# Nanobody substitutions at the interface with a HigA family antidote protein

The target is the addiction module antidote protein, HigA family, from Pseudomonadota.

Target sequence: MSQELRANAGKSPRFFWVAPRAPLHPGQFLDTRFLQPGRISQEALAAALGISRRRINELVCGKRAVTPDTAVRLALHFGTDVAFWLEMQFAWDLHQAQQLYYRKVKIQV

Starting nanobody, numbered sequentially along the chain: QLQLVESGGGLVQAGGSMRLSCAASRNIRNFSMGWHRQAPGKQRELVAKIFFKDINYADSVKGRFTISRDNTKNTVYLQMNSLKVEDTAVYYCAAEDYVLGAEYWGQGTQVTVSS

Backbone model:
Amino acid sequence: MSQELRANAGKSPRFFWVAPRAPLHPGQFLDTRFLQPGRISQEALAAALGISRRRINELVCGKRAVTPDTAVRLALHFGTDVAFWLEMQFAWDLHQAQQLYYRKVKIQV
Amino acid sequence: QLQLVESGGGLVQAGGSMRLSCAASRNIRNFSMGWHRQAPGKQRELVAKIFFKDINYADSVKGRFTISRDNTKNTVYLQMNSLKVEDTAVYYCAAEDYVLGAEYWGQGTQVTVSS
Repeated sequence: MSQELRANAGKSPRFFWVAPRAPLHPGQFLDTRFLQPGRISQEALAAALGISRRRINELVCGKRAVTPDTAVRLALHFGTDVAFWLEMQFAWDLHQAQQLYYRKVKIQV
Repeated sequence: QLQLVESGGGLVQAGGSMRLSCAASRNIRNFSMGWHRQAPGKQRELVAKIFFKDINYADSVKGRFTISRDNTKNTVYLQMNSLKVEDTAVYYCAAEDYVLGAEYWGQGTQVTVSS
């Protein structure tokens, strides 16, 4: 866990945010931590949240971001804070952006 | 960045009760908080975990142990009832920040259950 942070710290620009582990997409987190353990189908979640099954599937597959609207719906349904989902999405987005920059820096050097 | 300090361990007779506390150095509201234990010569094992309203227990402690948290005091508790000799272990408080993928551990507190 902490070894990934150490492995990356010496190779990253000073201002990069370096997490101990690569962040998980919030949709994958939703699936593995709530849907699978709770035996909740995507159809059931879609009905409960009042959004389409396609939107839930795209979220779970990592093809769709958690928006503030979706974060509110998830928080109300699962009893989390709204900020939790938004912070997870932020960490994912930041990680993706830094990985693209990281590759560009390596190629140029 | 997060310090965890366990307290409340000690010696107790089998059948007795004990309450462990884990004080965190800052807000733990969004963290998955848990208790693990390690008996001599064994691998560390999960005892109980709490994440918002999601609570899980190891099968060996279900019905005897209760995890709880007080977010205003940044503290997690483990109430242990009907203690058995096999509950003897060092008990560790752990925190997982799913957003950052970070894991934090206390130094542990010894629980010894005598017959």

All structures and binding outcomes here are computed predictions, with no experimental measurements behind them.

## The surface around target Asp81 and Phe84

The first mutant has tyrosine in place of Phe52, a binder CDR2 residue that rests against target Thr80, Asp81 and Phe84. Scoring this substitution suggests essentially unchanged binding, and the starting design remains the parent sequence, the best so far and the basis for comparison. Tyrosine keeps the same packing and adds a hydrogen bond to target Asp81, perhaps gaining little because both groups give up bonds to water.

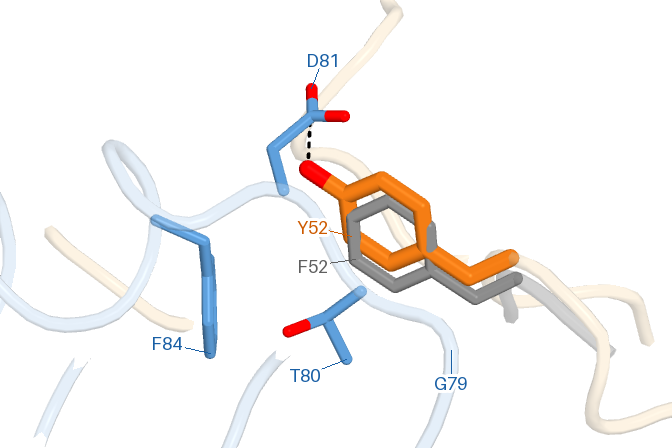
Tyrosine in place of binder Phe52, with the old side chain in gray, the new one in orange, and target Gly79, Thr80, Asp81 and Phe84 in blue. Dashes in these pictures mark polar contacts in a single prediction; some don't hold up in repeat predictions, and the text doesn't count them.

The next mutant alters all three binder loops, with glycine in place of Asn30, asparagine in place of Phe52 and valine in place of Leu100. Asn30 in CDR1 shares target Phe84 with Phe52, while Leu100 in CDR3 meets target Trp17. Probably, these substitutions leave the binder holding the target far less tightly. No reliable bound arrangement emerges. Lost nonpolar surface and a more flexible CDR1 could both contribute.

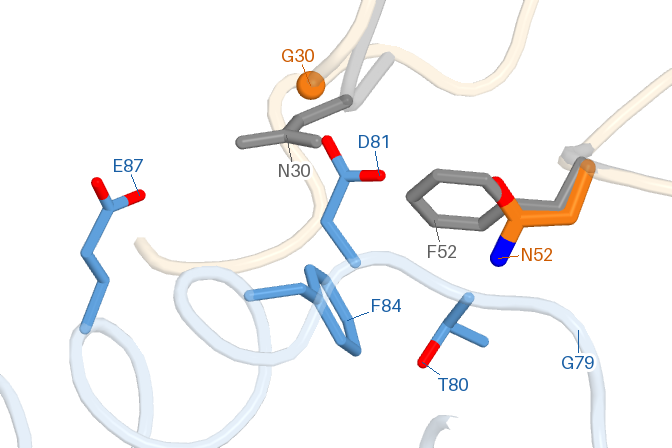
Asparagine in place of binder Phe52 and glycine in place of Asn30, overlaid on the parent pose near target Thr80, Asp81, Phe84 and Glu87.

Tyrosine in place of binder Phe52 is then paired with alanine in place of Val99, a CDR3 residue touching target Phe84, Glu87 and Met88. For binding to the target, the prediction is unfavorable. The binder's placement is uncertain, but since the tyrosine alone is neutral, alanine is the likelier cause. Its methyl group may be too small to cover this part of the target helix.

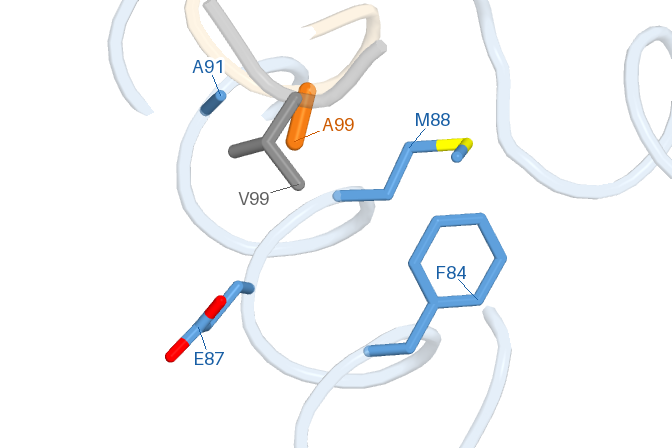
Alanine in place of binder Val99, beside target Phe84, Glu87, Met88 and Ala91.

A CDR3 mutant carries aspartate in place of Tyr98, leucine in place of Val99 and glutamate in place of Gly101. Binder Tyr98 lies against target Phe29, Arg33 and Phe84 and hydrogen bonds to the arginine; Val99 covers the helix around target Met88, and Gly101 grazes target Arg21. The predicted effect on binding is severely detrimental. New contacts cannot be assigned, although exchanging a ring for a charge beside two phenylalanines is one plausible cost.

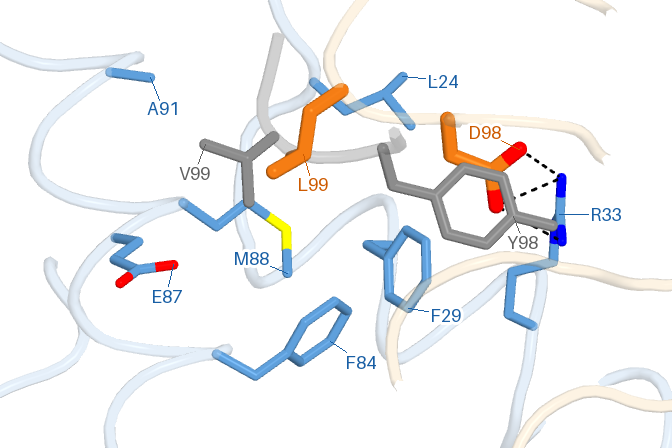
Leucine in place of binder Val99 and aspartate in place of Tyr98, with target Phe29, Arg33, Phe84, Glu87 and Met88.

Glutamine in place of binder Phe52 changes only the residue covering target Thr80, Asp81 and Phe84. Scoring it suggests much poorer binding. The complex has no dependable geometry, and the contrast with tyrosine implies that a flexible amide cannot stand in for a flat aromatic face.

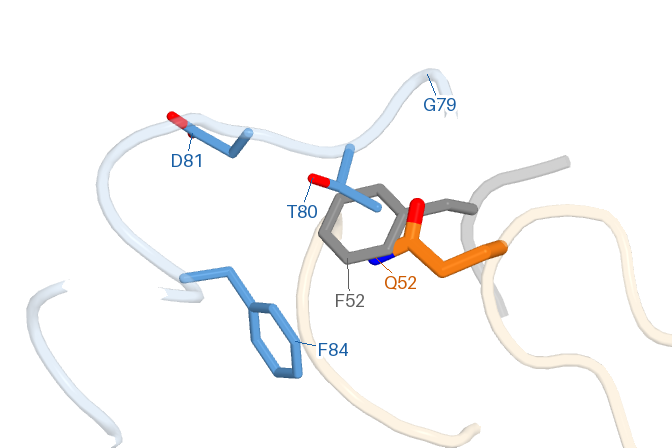
Glutamine in place of binder Phe52, next to target Gly79, Thr80, Asp81 and Phe84.

## The aromatic patch and its edges

Another mutant gives the binder histidine in place of Arg29, arginine in place of Phe51 and leucine in place of Glu103. Arg29 in CDR1 forms a salt bridge with target Asp81, Phe51 in CDR2 sits on the aromatic patch of target Phe29, Phe34 and Phe84, and Glu103 in CDR3 has no consistent partner. In all probability, this set leaves the modelled binding much weaker. The binder cannot be placed reliably, possibly because it both loses an ion pair and brings a charge to a hydrophobic surface.

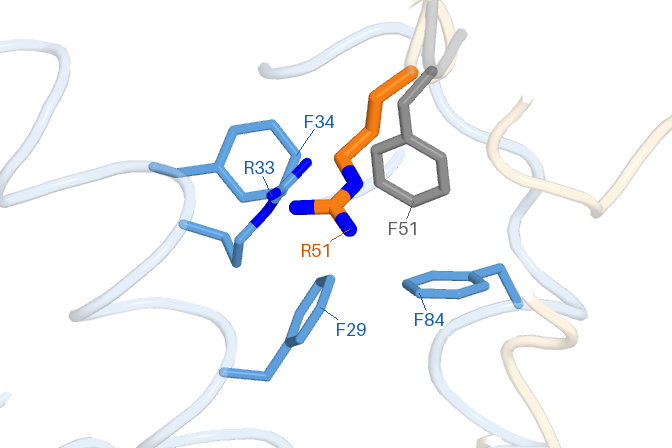
Arginine in place of binder Phe51, superimposed on the parent pose with target Phe29, Arg33, Phe34 and Phe84.

Lysine in place of Asn30 and methionine in place of Phe51 alter two binder residues that both touch target Phe84. The computed verdict against this target is strongly unfavorable, and no clear binding mode appears. Methionine is hydrophobic but may fit the aromatic patch less well than a ring, though its effect cannot be separated from that of the lysine.

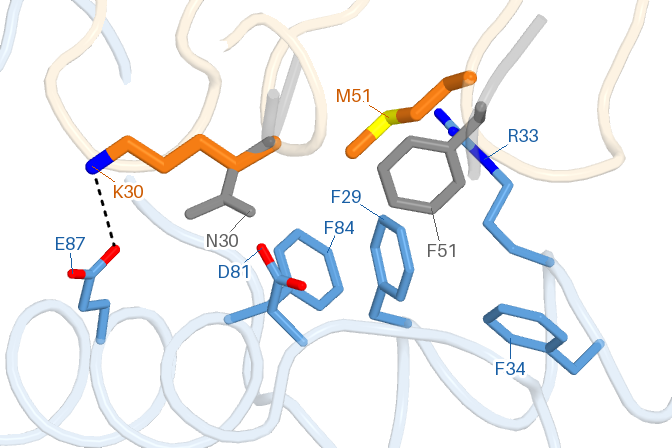
Methionine in place of binder Phe51 and lysine in place of Asn30, among target Phe29, Phe34, Asp81, Phe84 and Glu87.

The binder next receives arginine in place of Lys53, asparagine in place of Tyr98 and leucine in place of Val99. Lys53 in CDR2 touches target Gly79, while the CDR3 pair spans target Phe29, Arg33, Phe84, Glu87 and Met88. The expected effect on binding is detrimental. Arginine keeps the Gly79 contact, and asparagine still meets both phenylalanines and hydrogen bonds to target Arg33, but no longer packs against it. Leucine retains only target Met88. Sparser CDR3 packing is a likely explanation.

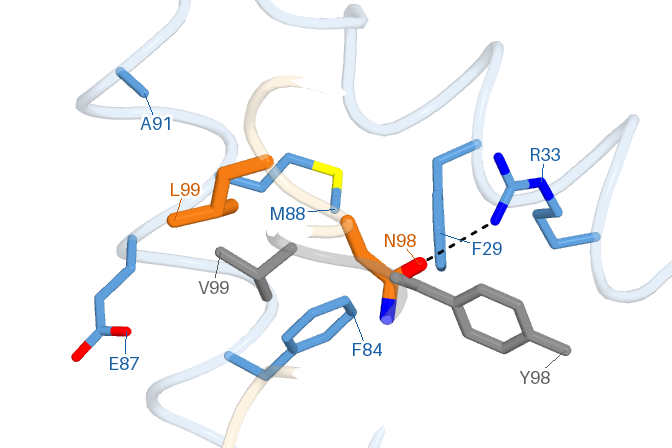
Leucine in place of binder Val99 and asparagine in place of Tyr98, facing target Phe29, Arg33, Phe84, Glu87 and Met88.

Serine in place of binder Phe52 puts a small polar group where the ring meets target Thr80, Asp81 and Phe84. Scoring this mutant suggests poorer binding. Loss of the aromatic face again seems responsible, but without a trustworthy pose the contacts cannot explain why serine costs less than glutamine.

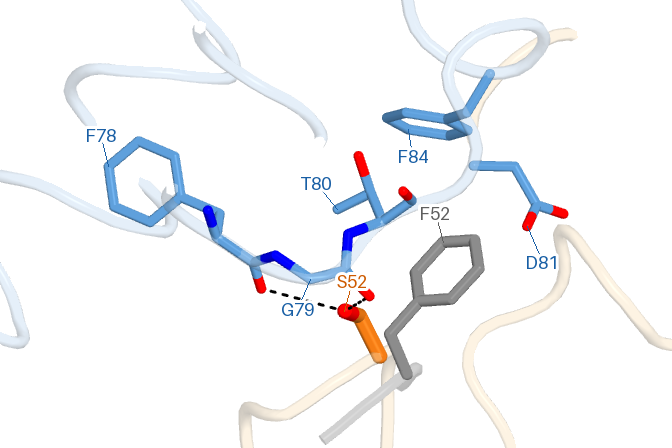
Serine in place of binder Phe52, with target Phe78, Gly79, Thr80, Asp81 and Phe84.

## Around target Arg21 and Arg33

Glutamate in place of Lys49 and aspartate in place of Gly101 make the binder more acidic. Lys49 in CDR2 has no persistent target contact, and Gly101 only brushes target Arg21. Probably, the pair leaves predicted binding about as tight as before, and it is not carried forward. The glutamate forms a salt bridge with target Arg33, while the aspartate packs and pairs with target Arg21. These ion pairs may only just repay the cost of shedding water.

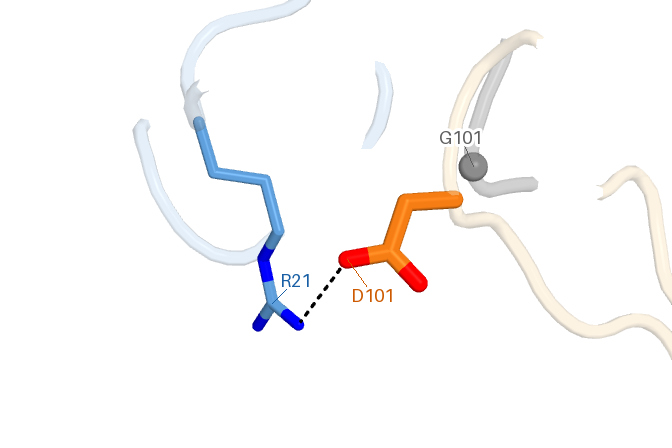
Aspartate in place of binder Gly101, beside target Arg21.

A further mutant has aspartate in place of Asn30, methionine in place of Phe52 and leucine in place of Gly101. In the parent sequence, the first two positions contact target Phe84 and the third skims target Arg21. For this combination and the target, the prediction is highly unfavorable. The bound geometry is unresolved. Removing the ring at binder position 52 fits the earlier losses, and a new acid near target Asp81 and Glu87 may add repulsion.

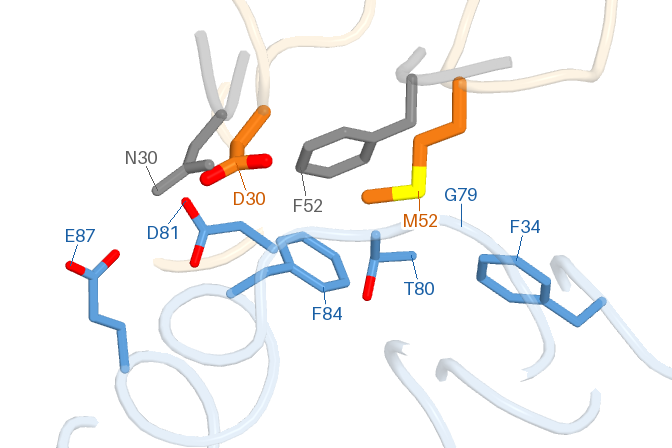
Methionine in place of binder Phe52 and aspartate in place of Asn30, near target Phe34, Thr80, Asp81, Phe84 and Glu87.

Tryptophan in place of binder Arg29 comes with aspartate in place of Ser32 and serine in place of Asp54. Arg29 pairs with target Asp81, Ser32 in CDR1 lacks a steady partner, and Asp54 in CDR2 scarcely reaches target Arg33. The computed effect on binding is very detrimental. No convincing complex results. The missing salt bridge to target Asp81 is a candidate cause, though this mutant does not isolate it.

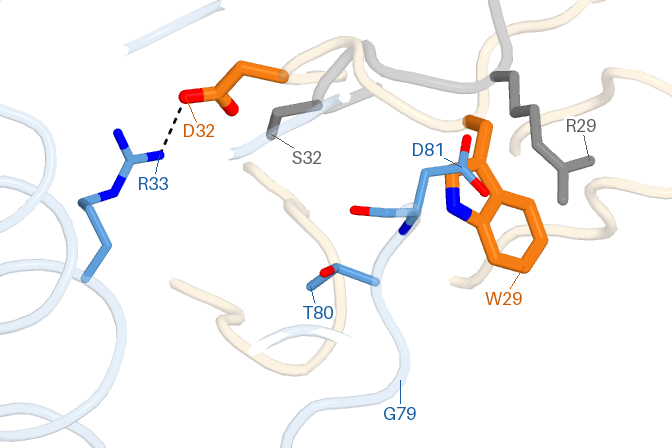
Tryptophan in place of binder Arg29 and aspartate in place of Ser32, with target Arg33, Gly79, Thr80 and Asp81.

Tryptophan in place of binder Phe51 enlarges the ring that contacts target Phe29, Phe34 and Phe84. Scoring the substitution suggests better binding, and this mutant becomes the parent sequence. The indole meets the same phenylalanines, perhaps covering them more fully. The binder also shifts: its Val99 trades target Glu87 for target Phe29, and its Arg29 loses close packing against target Asp81.

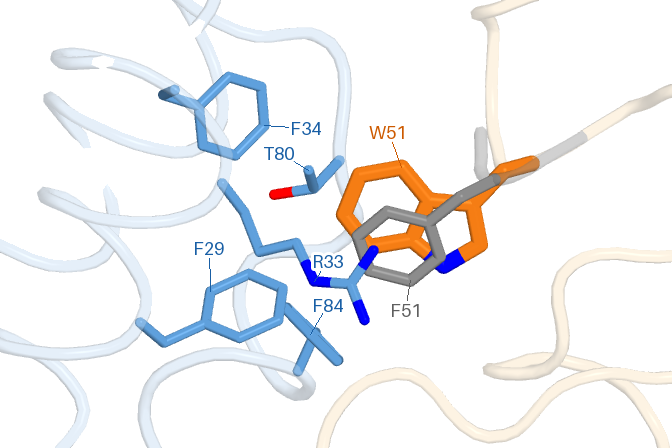
Tryptophan in place of binder Phe51, against target Phe29, Arg33, Phe34, Thr80 and Phe84.

On this background, glutamate in place of binder Ser32 lengthens a side chain that has no regular target contact. The binder probably holds the target about as tightly in the prediction, so the parent sequence stays. Glutamate forms a salt bridge with target Arg33, and as the pose adjusts, binder Asp54 pairs with that arginine and binder Trp51 leans on it. Binder Tyr98 gains packing on target Phe84 but loses it on Arg33, and binder Val99 leaves target Phe29. The gains and losses may cancel.

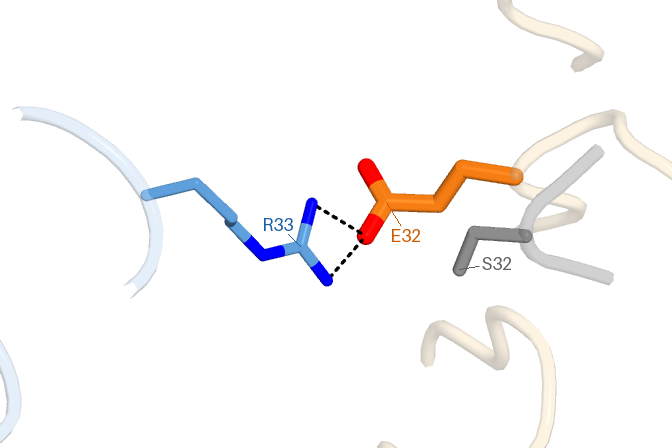
Glutamate in place of binder Ser32, beside target Arg33.

Glutamate in place of binder Ser32 is next combined with phenylalanine in place of Trp51 and tyrosine in place of Phe52. The serine has no stable partner, the tryptophan covers the aromatic patch, and Phe52 meets target Thr80, Asp81 and Phe84. The predicted verdict is favorable, and all three substitutions enter the parent sequence.

Both rings keep their predecessors' partners, the tyrosine hydrogen bonds to target Asp81, and binder Glu32 and Asp54 form salt bridges with target Arg33. The shifted pose brings binder Lys49 near that like-charged arginine, while binder Tyr98 and Val99 rearrange as in the preceding mutant. Glutamate and tyrosine are each neutral in their earlier settings, and position 51 previously favors tryptophan, so the benefit appears to depend on the combination.

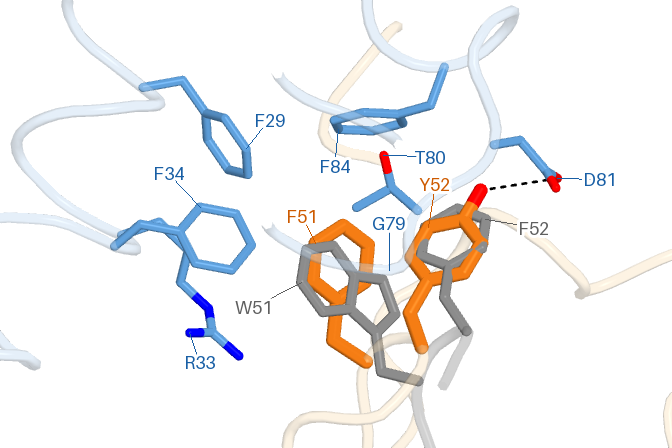
Tyrosine in place of binder Phe52 and phenylalanine in place of Trp51, with target Phe29, Arg33, Phe34, Thr80, Asp81 and Phe84.

## The CDR1 and CDR3 contacts

Asparagine in place of binder Tyr98, this time alone, replaces a ring now resting on target Phe29 and Phe84. The modelled effect on binding is strongly detrimental. Asparagine reaches only target Phe29, and the hydrogen bonds from binder Asn30 to target Glu87 and from binder Tyr52 to target Asp81 disappear. Binder Lys49 moves away from target Arg33, evidently without compensating. The ring at position 98 may therefore help seat the other loops.

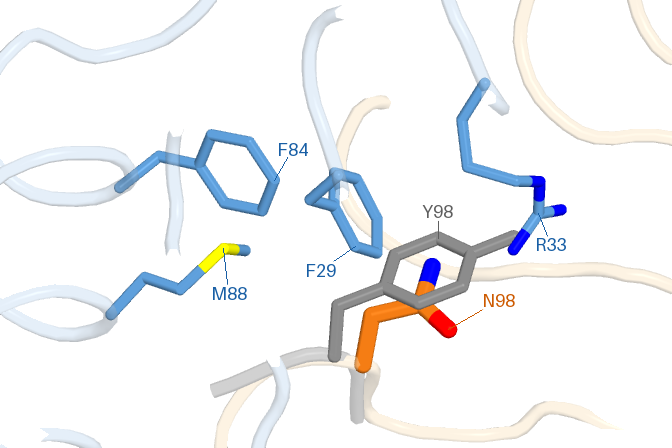
Asparagine in place of binder Tyr98, near target Phe29, Arg33, Phe84 and Met88.

Isoleucine in place of binder Arg29 changes the residue that packs and forms a salt bridge with target Asp81. Scoring it suggests far poorer binding. Isoleucine makes only glancing contact with target Gly79 and Asp81, and the hydrogen bonds of binder Asn30 and Tyr52 are again lost. Binder Tyr52, Asp54 and Glu96 gain contacts with target Phe34, Pro37 and Arg21, respectively, but these seem unable to replace an anchoring ion pair.

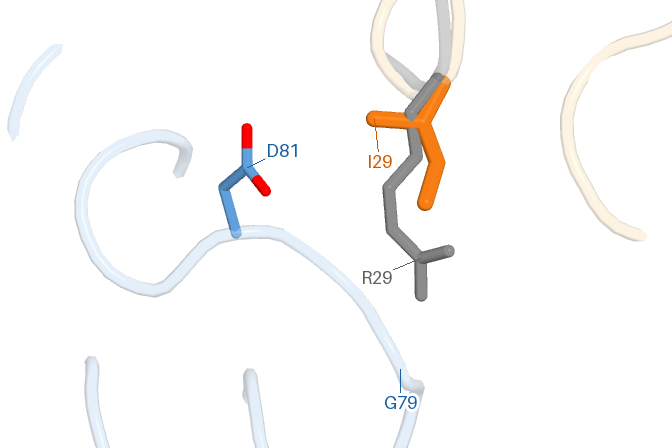
Isoleucine in place of binder Arg29, with the parent binder overlaid on the new pose beside target Gly79 and Asp81.

Leucine in place of binder Phe31 accompanies methionine in place of Gly101. Phe31 in CDR1 has no lasting target contact, and Gly101 lightly touches target Pro20 and Arg21. Probably, these substitutions leave the modelled binder attached more tightly, and both join the parent sequence. Methionine lies along target Arg21, Ala22, Pro23 and Leu24 and makes a backbone hydrogen bond to Arg21. This added surface is a plausible reason, although the leucine, which also lacks a steady target contact, could act through the shape of CDR1.

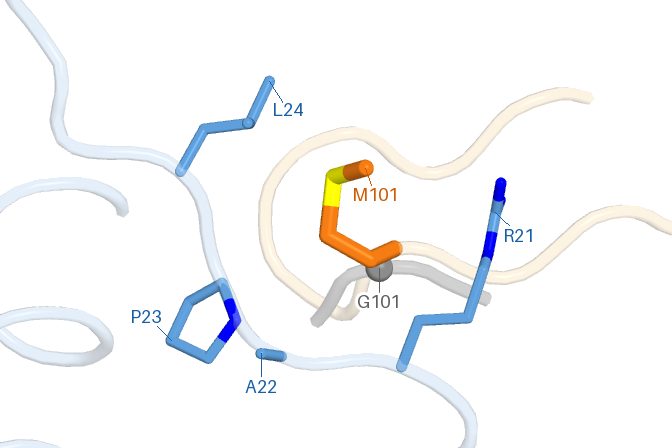
Methionine in place of binder Gly101, alongside target Arg21, Ala22, Pro23 and Leu24.

Lysine in place of binder Arg29 and tryptophan in place of Glu32 alter the salt bridge partners of target Asp81 and Arg33, respectively. Against the target, the pair is predicted to be strongly unfavorable. No well-defined complex is found. Lysine keeps the charge but lacks arginine's reach and forked hydrogen bonding, while tryptophan exchanges an acid for bulk, and either could be responsible.

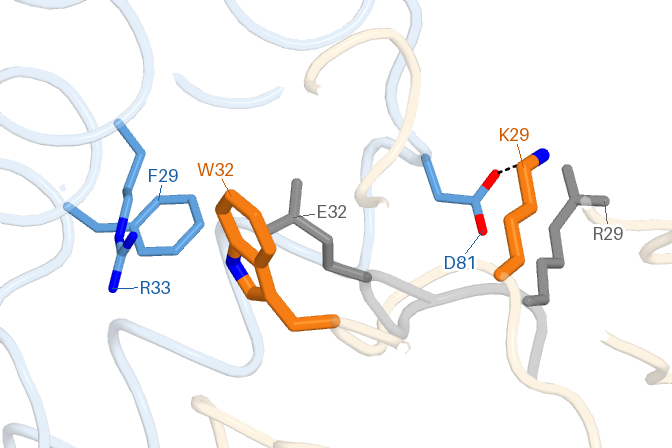
Lysine in place of binder Arg29 and tryptophan in place of Glu32, with target Phe29, Arg33 and Asp81.

## The interface as a whole

The best design overall has leucine in place of Phe31, glutamate in place of Ser32, tyrosine in place of Phe52 and methionine in place of Gly101. It is predicted to bind far better than the starting nanobody, with a confidently modelled interface.

Final sequence: QLQLVESGGGLVQAGGSMRLSCAASRNIRNLEMGWHRQAPGKQRELVAKIFYKDINYADSVKGRFTISRDNTKNTVYLQMNSLKVEDTAVYYCAAEDYVLMAEYWGQGTQVTVSS

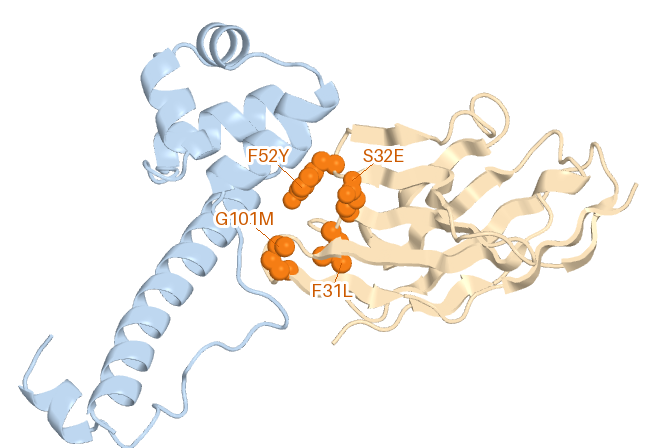
The whole final complex, with the target in pale blue, the binder in pale orange and the side chains that differ from the start as orange spheres.

The predictions favor a binder with aromatic side chains at positions 51, 52 and 98, gathered around target Phe29, Phe34 and Phe84. Position 51 accepts phenylalanine or tryptophan, position 52 phenylalanine or tyrosine, and position 98 is best left as tyrosine. Nonpolar CDR3 residues extend this core, with Val99 on target Phe84 and Glu87, Leu100 on target Trp17, and Met101, assessed only alongside binder Leu31, on the target loop from Arg21 to Leu24.

Around the core, the predictions favor keeping binder Arg29 opposite target Asp81, and placing binder Glu32 opposite target Arg33 in combination with binder Phe51 and Tyr52. An extra salt bridge or hydrogen bond alone brings little predicted gain. The substitutions to avoid are those that exchange a core ring for a nonaromatic polar side chain, remove the charge of binder Arg29 or, probably, shrink binder Val99.